Our target is a tRNA (guanine(46)-N(7))-methyltransferase from Mamiellales: MTEASAFADLNLQEASKKVRGVRVRQHVNPLTKRFQTQAPAPAWREVYRDAGKPLTIDVGCAGGRFDLLYAKRNPDKNVLGLDIREPLVERGLSWGEASGVVDNVHFATCNATVSIGEWIKSYHETSGATVDLVTILHPDPHFKTKHKKRRIVQATMVRQLAREMRPGARVYLQSDVEELTEDMREKFERFSDGCFDLDHEFENPIGIPSEREVQTLGEGLPVYRVMLRRTEKACAN

We start from this 71-residue minibinder: QDRDIVDKVYQDGKLIATVEEVYLGDEDAEYDEVYLNVKYPDGTVLKLEDEDALDAWLDSLPDDAYNGPNR

Backbone model:
């Protein structure tokens, strides 16, 4: 399967011209001071046609093709693509507008390790619906030992998700790096205080490829997947 | 000082700039303090104060310049 065939349903010919002018940093250090400020949550009733739908949050949305296709094939859900790199968010918004018919997708810039908890809380308080799924697809592995603290799944993210996600909501983790996938699963086990369990009954539960996934499988390489489910345990706030 | 190459820019297959992150770390600090250097092949160095300056510098590059996805 190629990227062209995997995302053919998007049919965003005009947006492809704009992609050529977009340039982003290869690596972002999310631990710098400028990234430690809470970003204001989107005005949910303004960014979605119907904010009363279950929300899927995609952390590290990159080019946004996954988010757009997921939203198109799941009109009963809302989708939010997050990236710390503003040019990617702006391109995702341009593609959403170019489609003209995607009422249920939005993109926003934030450091998710700082803002994700308050944004989930905001959705629960103002939309009349819940955040039912958080996806973390092929996050930066930060292979150097001194840079592993820059990985997006750490205690602070796990605790925000445990605090704010409702019982039955899910977290989906995917990577082409086996050690990274196990590190993410271990961090949830270690830092969630029993608020997340493995969901053993899922095969590819998303059913929609990411851009990195298509590339990885096209090279004949494996993809590693973990689904987690928020338990009934009450977590301290 | 702890330094890492965080971006490389090519034009026509030739390296035209390297971006270096310089860590000013204080082990007591709650967050990383950094600045960035753009290093050119002729030895010229351009200091960038923050990530906004880096984004602006990247936007200033010729259309055929390439800094890859995540190399």
């Amino acid at each position: 399967m190629t990227e062209a065939s995997a995302f053919a349903d998007l049919n965003l010919q005009e947006a492809s011209k704009k992609v050529r002018g977009v340039r982003v940093r290869q690596h972002v250090n999310p631990l710098t001071k400028r990234f430690q400020t809470q970003a204001p949550a989107p005005a949910w009733r303004e960014v979605y046609r119907d904010a009363g739908k279950p929300l899927t949050i995609d952390v590290g949305c990159a080019g946004g093709r996954f988010d757009l296709l997921y939203a198109k094939r799941n009109p009963d859900k809302n989708v939010l693509g997050l990236d710390i790199r503003e040019p990617l968010v702006e391109r995702g918004l341009s593609w959403g507008e170019a489609s003209g018919v995607v009422d249920n997708v939005h993109f926003a810039t934030c450091n998710a390790t700082v803002s994700i908890g308050e944004w989930i809380k905001s959705y629960h308080e103002t939309s009349g619906a819940t955040v039912d799924l958080v996806t973390i697809l092929h996050p930066d592995p930060h292979f150097k030992t001194k840079h592993k603290k820059r990985r997006i799944v750490q205690a602070t993210m796990v605790r925000q998700l445990a605090r704010e996600m409702r019982p039955g909501a899910r977290v989906y983790l995917q990577s082409d790096v086996e050690e990274l996938t196990e590190d993410m699963r271990e961090k949830f086990e270690r830092f969630s205080d029993g608020c997340f369990d493995l969901d053993h009954e899922f095969e590819n539960p998303i059913g929609i490829p990411s851009e990195r996934e298509v590339q990885t499988l096209g090279e004949g390489l494996p993809v590693y997947r973990v689904m987690l489910r928020r338990t009934e345990k009450a977590c301290a706030n | 000082q702890d330094r890492d190459i965080v971006d490389k820019v090519y034009q026509d297959g030739k390296l035209i700039a390297t971006v270096e992150e310089v860590y000013l770390g204080d082990e007591d600090a709650e967050y990383d303090e950094v600045y960035l250097n753009v290093k050119y092949p002729d030895g010229t160095v351009l200091k960038l104060e923050d990530e906004d300056a880096l984004d602006a510098w990247l936007d200033s590059l010729p259309d055929d310049a390439y800094n890859g996805p995540n190399r």

Every structure here is a computer model, and every effect on binding is predicted from those models rather than measured.

In the first round we change the binder's Arg3 to Gly, on its first strand, and Asp52 to Ala, on its helix. Arg3 only grazes target Lys146, while Asp52 forms a salt bridge with target Arg34. What the pair does, basically, is leave predicted binding as it was, so we keep the starting design. Ala52 hardly reaches Arg34, but the binder's Asp55 picks up that arginine, which may make up for the loss.

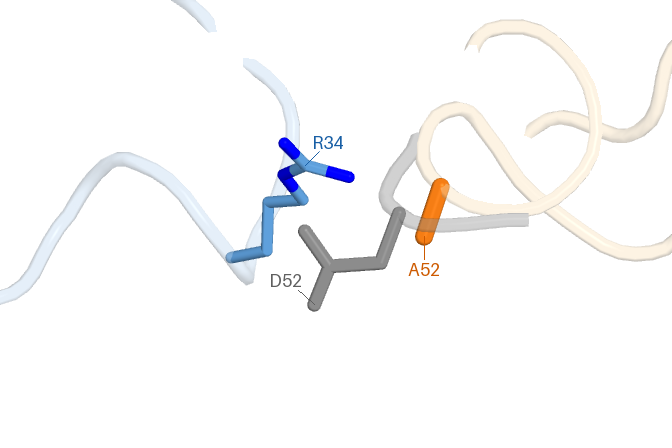
Asp52 to Ala beside target Arg34, with the old side chain in gray, the new one in orange and the target in blue. The close-ups each come from a single predicted structure, whose polar contacts are dashed; the discussion ignores those that don't recur across predictions.

Next come two loop changes, Asp32 to Gly and Asn67 to Leu. Asp32 hydrogen-bonds to target Asn29, pairs backbones with Leu31 and forms a salt bridge with Lys149. Asn67 lies against target Arg23 and hydrogen-bonds to the backbone of Val24. This variant's predicted affinity is far lower than that of the best design so far, and we drop it. It cannot be placed reliably on the target, so we have no new contacts to inspect. Trading a well-connected carboxylate for flexible glycine is a plausible cause, though neither change is tested alone.

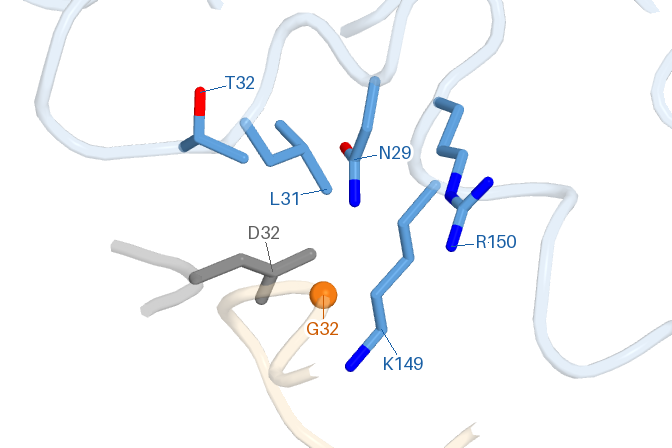
Asp32 to Gly, with target Asn29, Leu31, Thr32, Lys149 and Arg150.

Now we take Asp7 to Glu, on the first strand, and Asn67 to Ile. Asp7 just brushes target Val24, Arg25 and Gln26, and Asn67 has the contacts we just saw. Relative to the best design so far, these changes seem to favor complex formation in the model, and we carry both forward. Glu7 rests on target Arg25 and Gln26 and hydrogen-bonds to the backbone of Gln26 and His27, while Ile67 touches the target only lightly. Glutamate's extra carbon probably supplies the reach that aspartate lacks, but we cannot divide the credit.

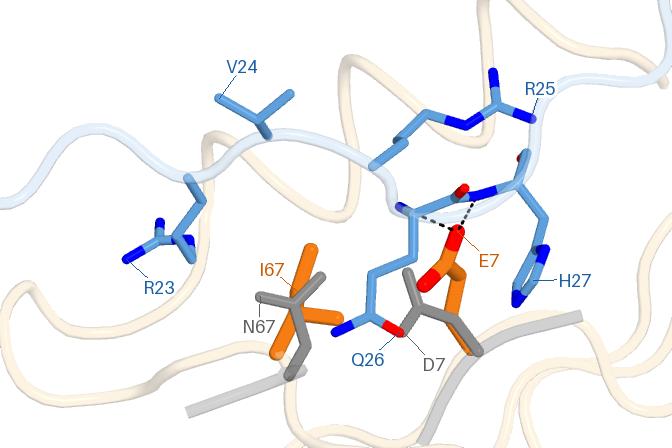
Asp7 to Glu and Asn67 to Ile, along the target stretch from Arg23 to His27.

The fourth round changes Asp32 to Thr. At this point the aspartate holds target Asn29 and Leu31 and forms salt bridges with Lys149 and Arg150. Following the change, the complex is predicted to be less stable, so Asp32 stays. Threonine merely skims target Asn29, Leu31 and Thr32, and the salt bridges are gone. A small polar group is apparently no substitute for a negative charge here.

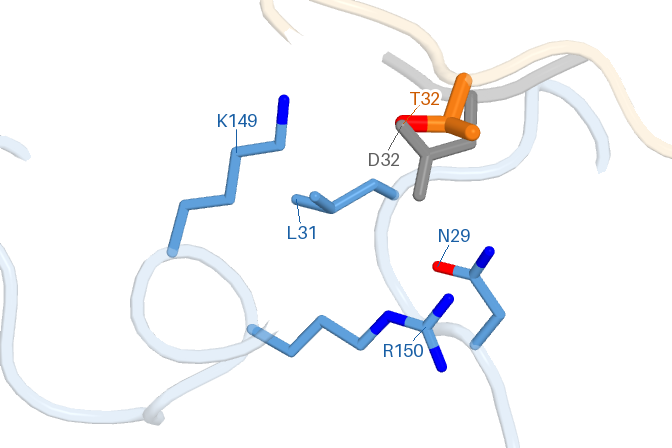
Asp32 to Thr, with target Asn29, Leu31, Lys149 and Arg150.

Next door in the loop we change Tyr31 to Val, along with Leu36 to Phe on the third strand. Tyr31 leans on target Gln36, and Leu36 has no lasting contact. With these in place, the target is predicted to be engaged better than by the best design so far, and we keep both. Val31 sits against target Lys33 as well as Gln36, and the binder's Phe36 just reaches target Arg25. The binder's Val34 and Glu51 also gain contacts with target Thr32, so the whole patch may be settling more snugly.

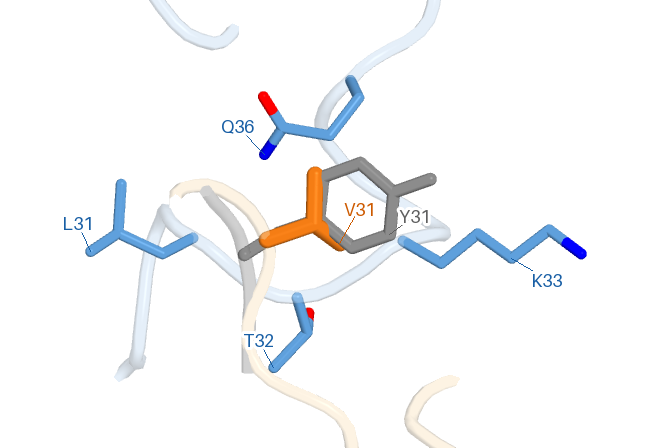
Tyr31 to Val, with target Leu31, Thr32, Lys33 and Gln36.

Then we try Leu54 to Asn in the helix and Pro62 to Asn in the loop beyond it. Leu54 lies against target Arg25, and Pro62 hydrogen-bonds through its backbone to target Arg23. What this does, basically, is reduce predicted binding, and we set it aside. Both asparagines keep those contacts, so the local picture doesn't explain much. Leucine's nonpolar surface or proline's rigidity may be missed.

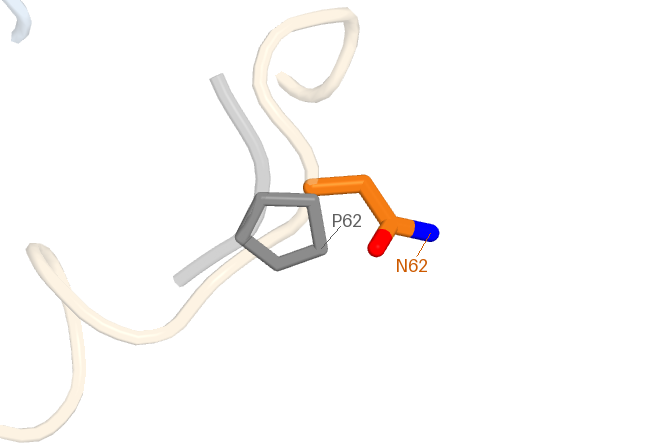
Pro62 to Asn, with no target residue near enough to be drawn.

Round seven pairs Glu27 to Lys, in a loop, with Leu54 to Glu. The backbone of Glu27 hydrogen-bonds to target Lys149, and Leu54, again, touches target Arg25. The variant's computed affinity is lower than that of the best design so far, so neither change stays. Lys27 keeps the backbone bond, and Glu54 even adds a salt bridge to Arg25, but the binder's Glu7 loses contacts with target Gln26 and His27. Perhaps the new lysine is repelled by the target's lysines, or perhaps position 54 prefers a nonpolar side chain. Either way, an added salt bridge is no guarantee of a gain.

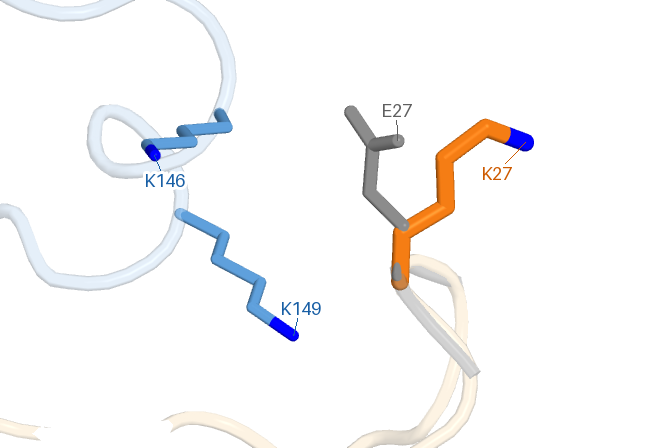
Glu27 to Lys, with target Lys146 and Lys149.

In the same loop, we change Ala29 to Asp. The alanine also uses its backbone to hydrogen-bond to target Lys149. Relative to the best design so far, this seems to leave modelled complex formation unaffected, and we stay with alanine. Asp29 makes the same bond and forms no salt bridge, so its charge appears to go unused.

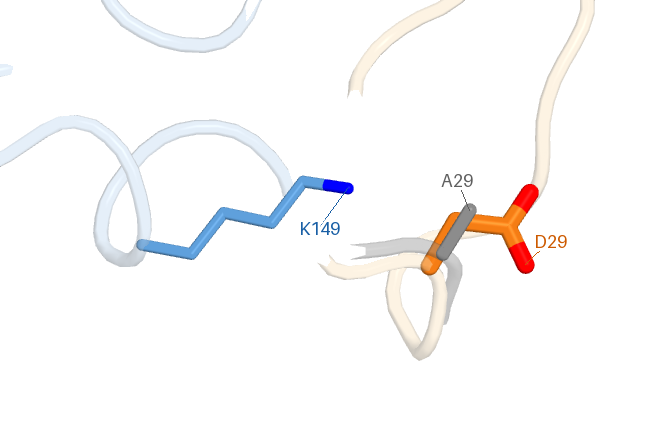
Ala29 to Asp, beside target Lys149.

Now we change Glu7 to Asp and, in the helix, Leu58 to Tyr. Glu7 contacts the target from Arg25 to His27, while Leu58 rests on target Arg25 and offers its backbone to Arg23. Following these changes, the modelled complex is less stable, and we discard them. Tyr58 preserves the leucine's contacts, but Asp7 loses the hydrogen bonds to the target backbone. That fits our idea about reach, although the bulkier tyrosine could contribute.

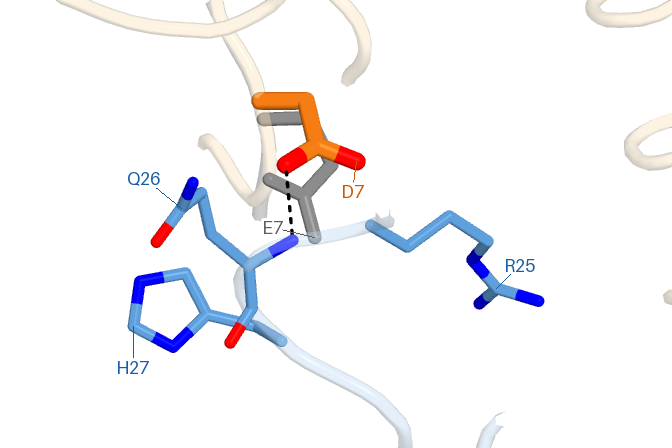
Glu7 to Asp, with target Arg25, Gln26 and His27.

The tenth round reverses a charge on the helix, Asp59 to Lys. The aspartate makes only glancing contact with target Arg23. With lysine in place, the target is expected to be engaged about as well as by the best design so far, which we retain. Lys59 is just as loosely involved, probably too peripheral for its charge to matter.

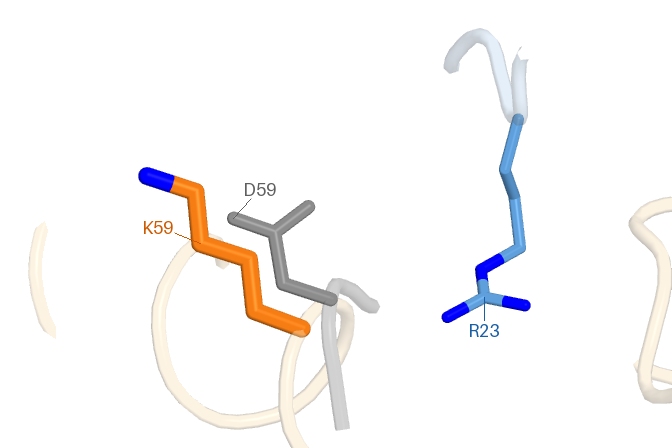
Asp59 to Lys, near target Arg23.

Next we combine Arg3 to His with Glu51 to Lys. Arg3 grazes target Lys146. Glu51, in the helix, forms a salt bridge with target Arg25, hydrogen-bonds to Thr32 and lies against Arg34 and Phe35. What this pair does, basically, is cut predicted binding sharply, and we reject it. The model finds no dependable arrangement for the complex. The likely culprit is a positive charge placed between the target's arginines, though the histidine cannot be cleared.

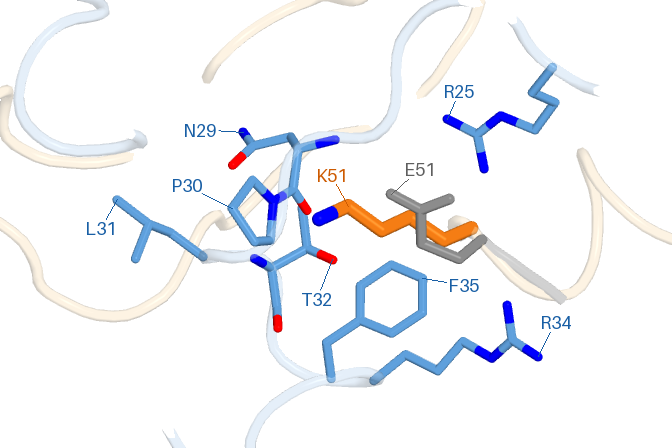
Glu51 to Lys, laid onto the earlier design's pose, with target residues including Arg25, Thr32, Arg34 and Phe35.

Staying there, we change Glu51 to Asp, starting from those same contacts. This variant's predicted affinity is higher than that of the best design so far, and we adopt it. Asp51 keeps the salt bridge to target Arg25 and the hydrogen bond to Thr32, and its backbone now hydrogen-bonds to Arg34. The shorter acid may let the helix sit closer while preserving the charge. Notice that the preferred length seems opposite to that at binder position 7.

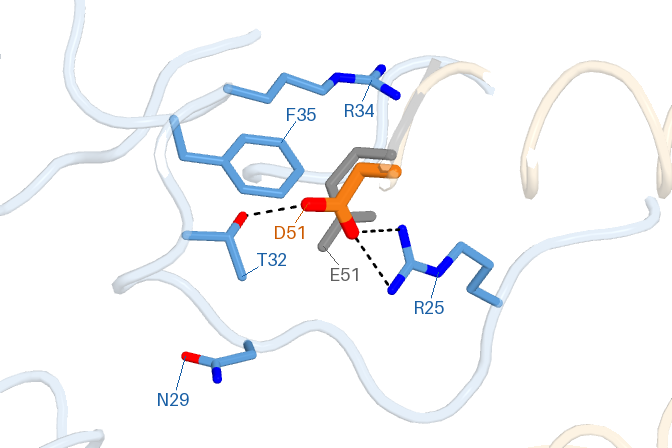
Glu51 to Asp, with target Arg25, Asn29, Thr32, Arg34 and Phe35.

On the first strand, we change Asp2 to Glu. The aspartate lies against target Lys146 and forms a salt bridge with it. Relative to the best design so far, the change seems to make little difference to predicted complex formation, so Asp2 stays. Glu2 keeps the salt bridge, perhaps because a flexible lysine can meet an acid of either length.

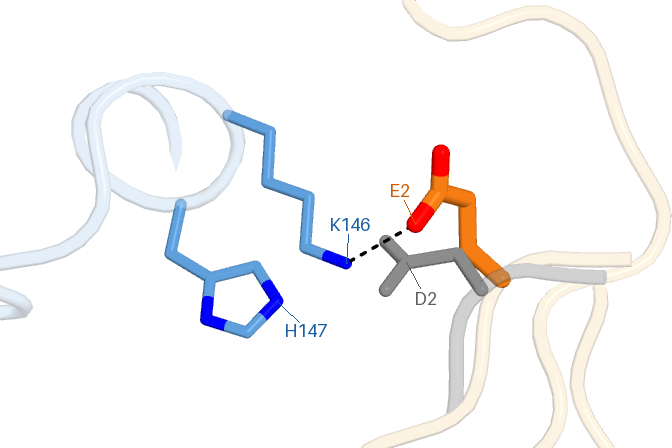
Asp2 to Glu, with target Lys146 and His147.

Round fourteen changes Tyr23 to Asn, on the second strand, and Asn70 to Asp, in the tail. Tyr23 hydrogen-bonds to target Lys149, and Asn70 has no regular partner. Following these changes, the complex is computed to be more stable, and both go forward. Yet Asn23 only brushes target Asn29 and Arg150, and Asp70 finds no partner either, so the contacts don't explain the gain. Less bulk or more negative charge might help.

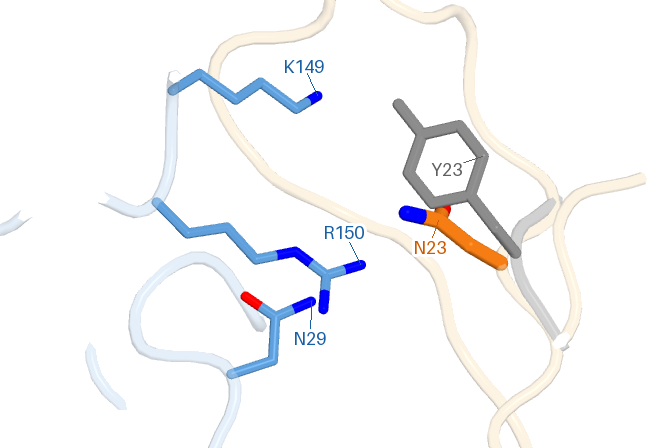
Tyr23 to Asn, with target Asn29, Lys149 and Arg150.

Then we try Ala29 to Gly with Asp51 to Val. Ala29 has its backbone bond to target Lys149, and Asp51 contacts target Arg25, Thr32, Arg34 and Phe35. With these in place, the target is predicted to be engaged far worse than by the best design so far, and we keep neither. Val51 still touches Arg34 and Phe35 but loses the salt bridge and hydrogen bonds, while Gly29 all but lets go of Lys149. Packing alone probably cannot replace the acid, though a looser loop may share the blame.

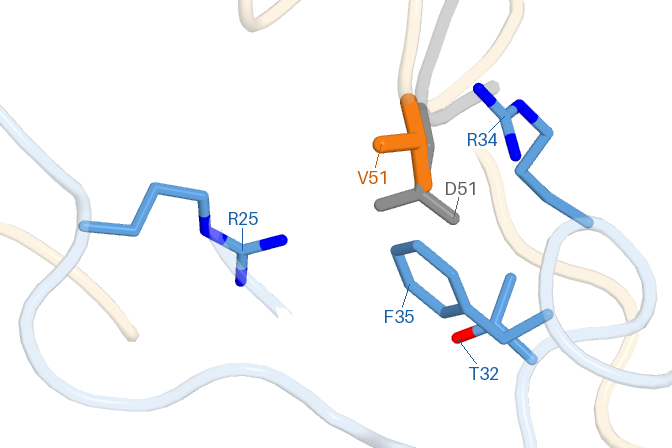
Asp51 to Val, with target Arg25, Thr32, Arg34 and Phe35.

Back on the first strand, we change Asp4 to Glu. Asp4 forms a salt bridge with target Lys144 and hydrogen-bonds to His147. What this does, basically, is leave predicted binding where it was, so we keep aspartate. Glu4 holds His147 but loses Lys144, which suggests that this salt bridge contributes little.

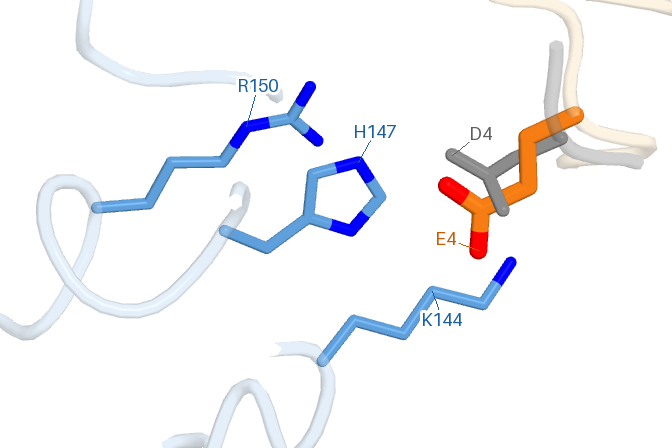
Asp4 to Glu, with target Lys144, His147 and Arg150.

Our best design overall, then, comes from round fourteen. Its new residues are Glu7, Asn23, Val31, Phe36, Asp51, Ile67 and Asp70, and it is predicted to bind far better than the start, with a confidently modelled interface.

Here is its sequence: QDRDIVEKVYQDGKLIATVEEVNLGDEDAEVDEVYFNVKYPDGTVLKLEDDDALDAWLDSLPDDAYIGPDR

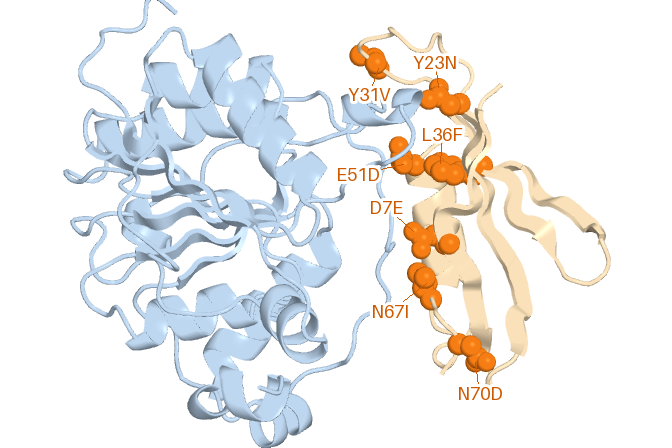
The whole final complex, with the target in pale blue, the binder in pale orange and the side chains that differ from the start as orange spheres.

So what does this target want? The predictions favor an acidic binder facing its arginines and lysines, with the acids carefully placed. Above all, they favor aspartate at binder position 51, joining target Arg25 and Thr32, and at position 32, joining target Asn29, Lys149 and Arg150. On evidence from paired changes, they also favor the longer glutamate at binder position 7 to reach the target backbone, leucine at 54 against target Arg25, and a compact valine at 31 against target Lys33 and Gln36. Around these, the binder's backbone holds target Arg23 and Lys149, and either acid serves at binder positions 2 and 4.

The predictions argue against losing the acid at 32 or 51, and more tentatively against making 54 polar. They also give no reward for an extra acid at 29, where the backbone makes the contact. A negative charge seems to count most where it has both a positive partner and hydrogen bonds within reach.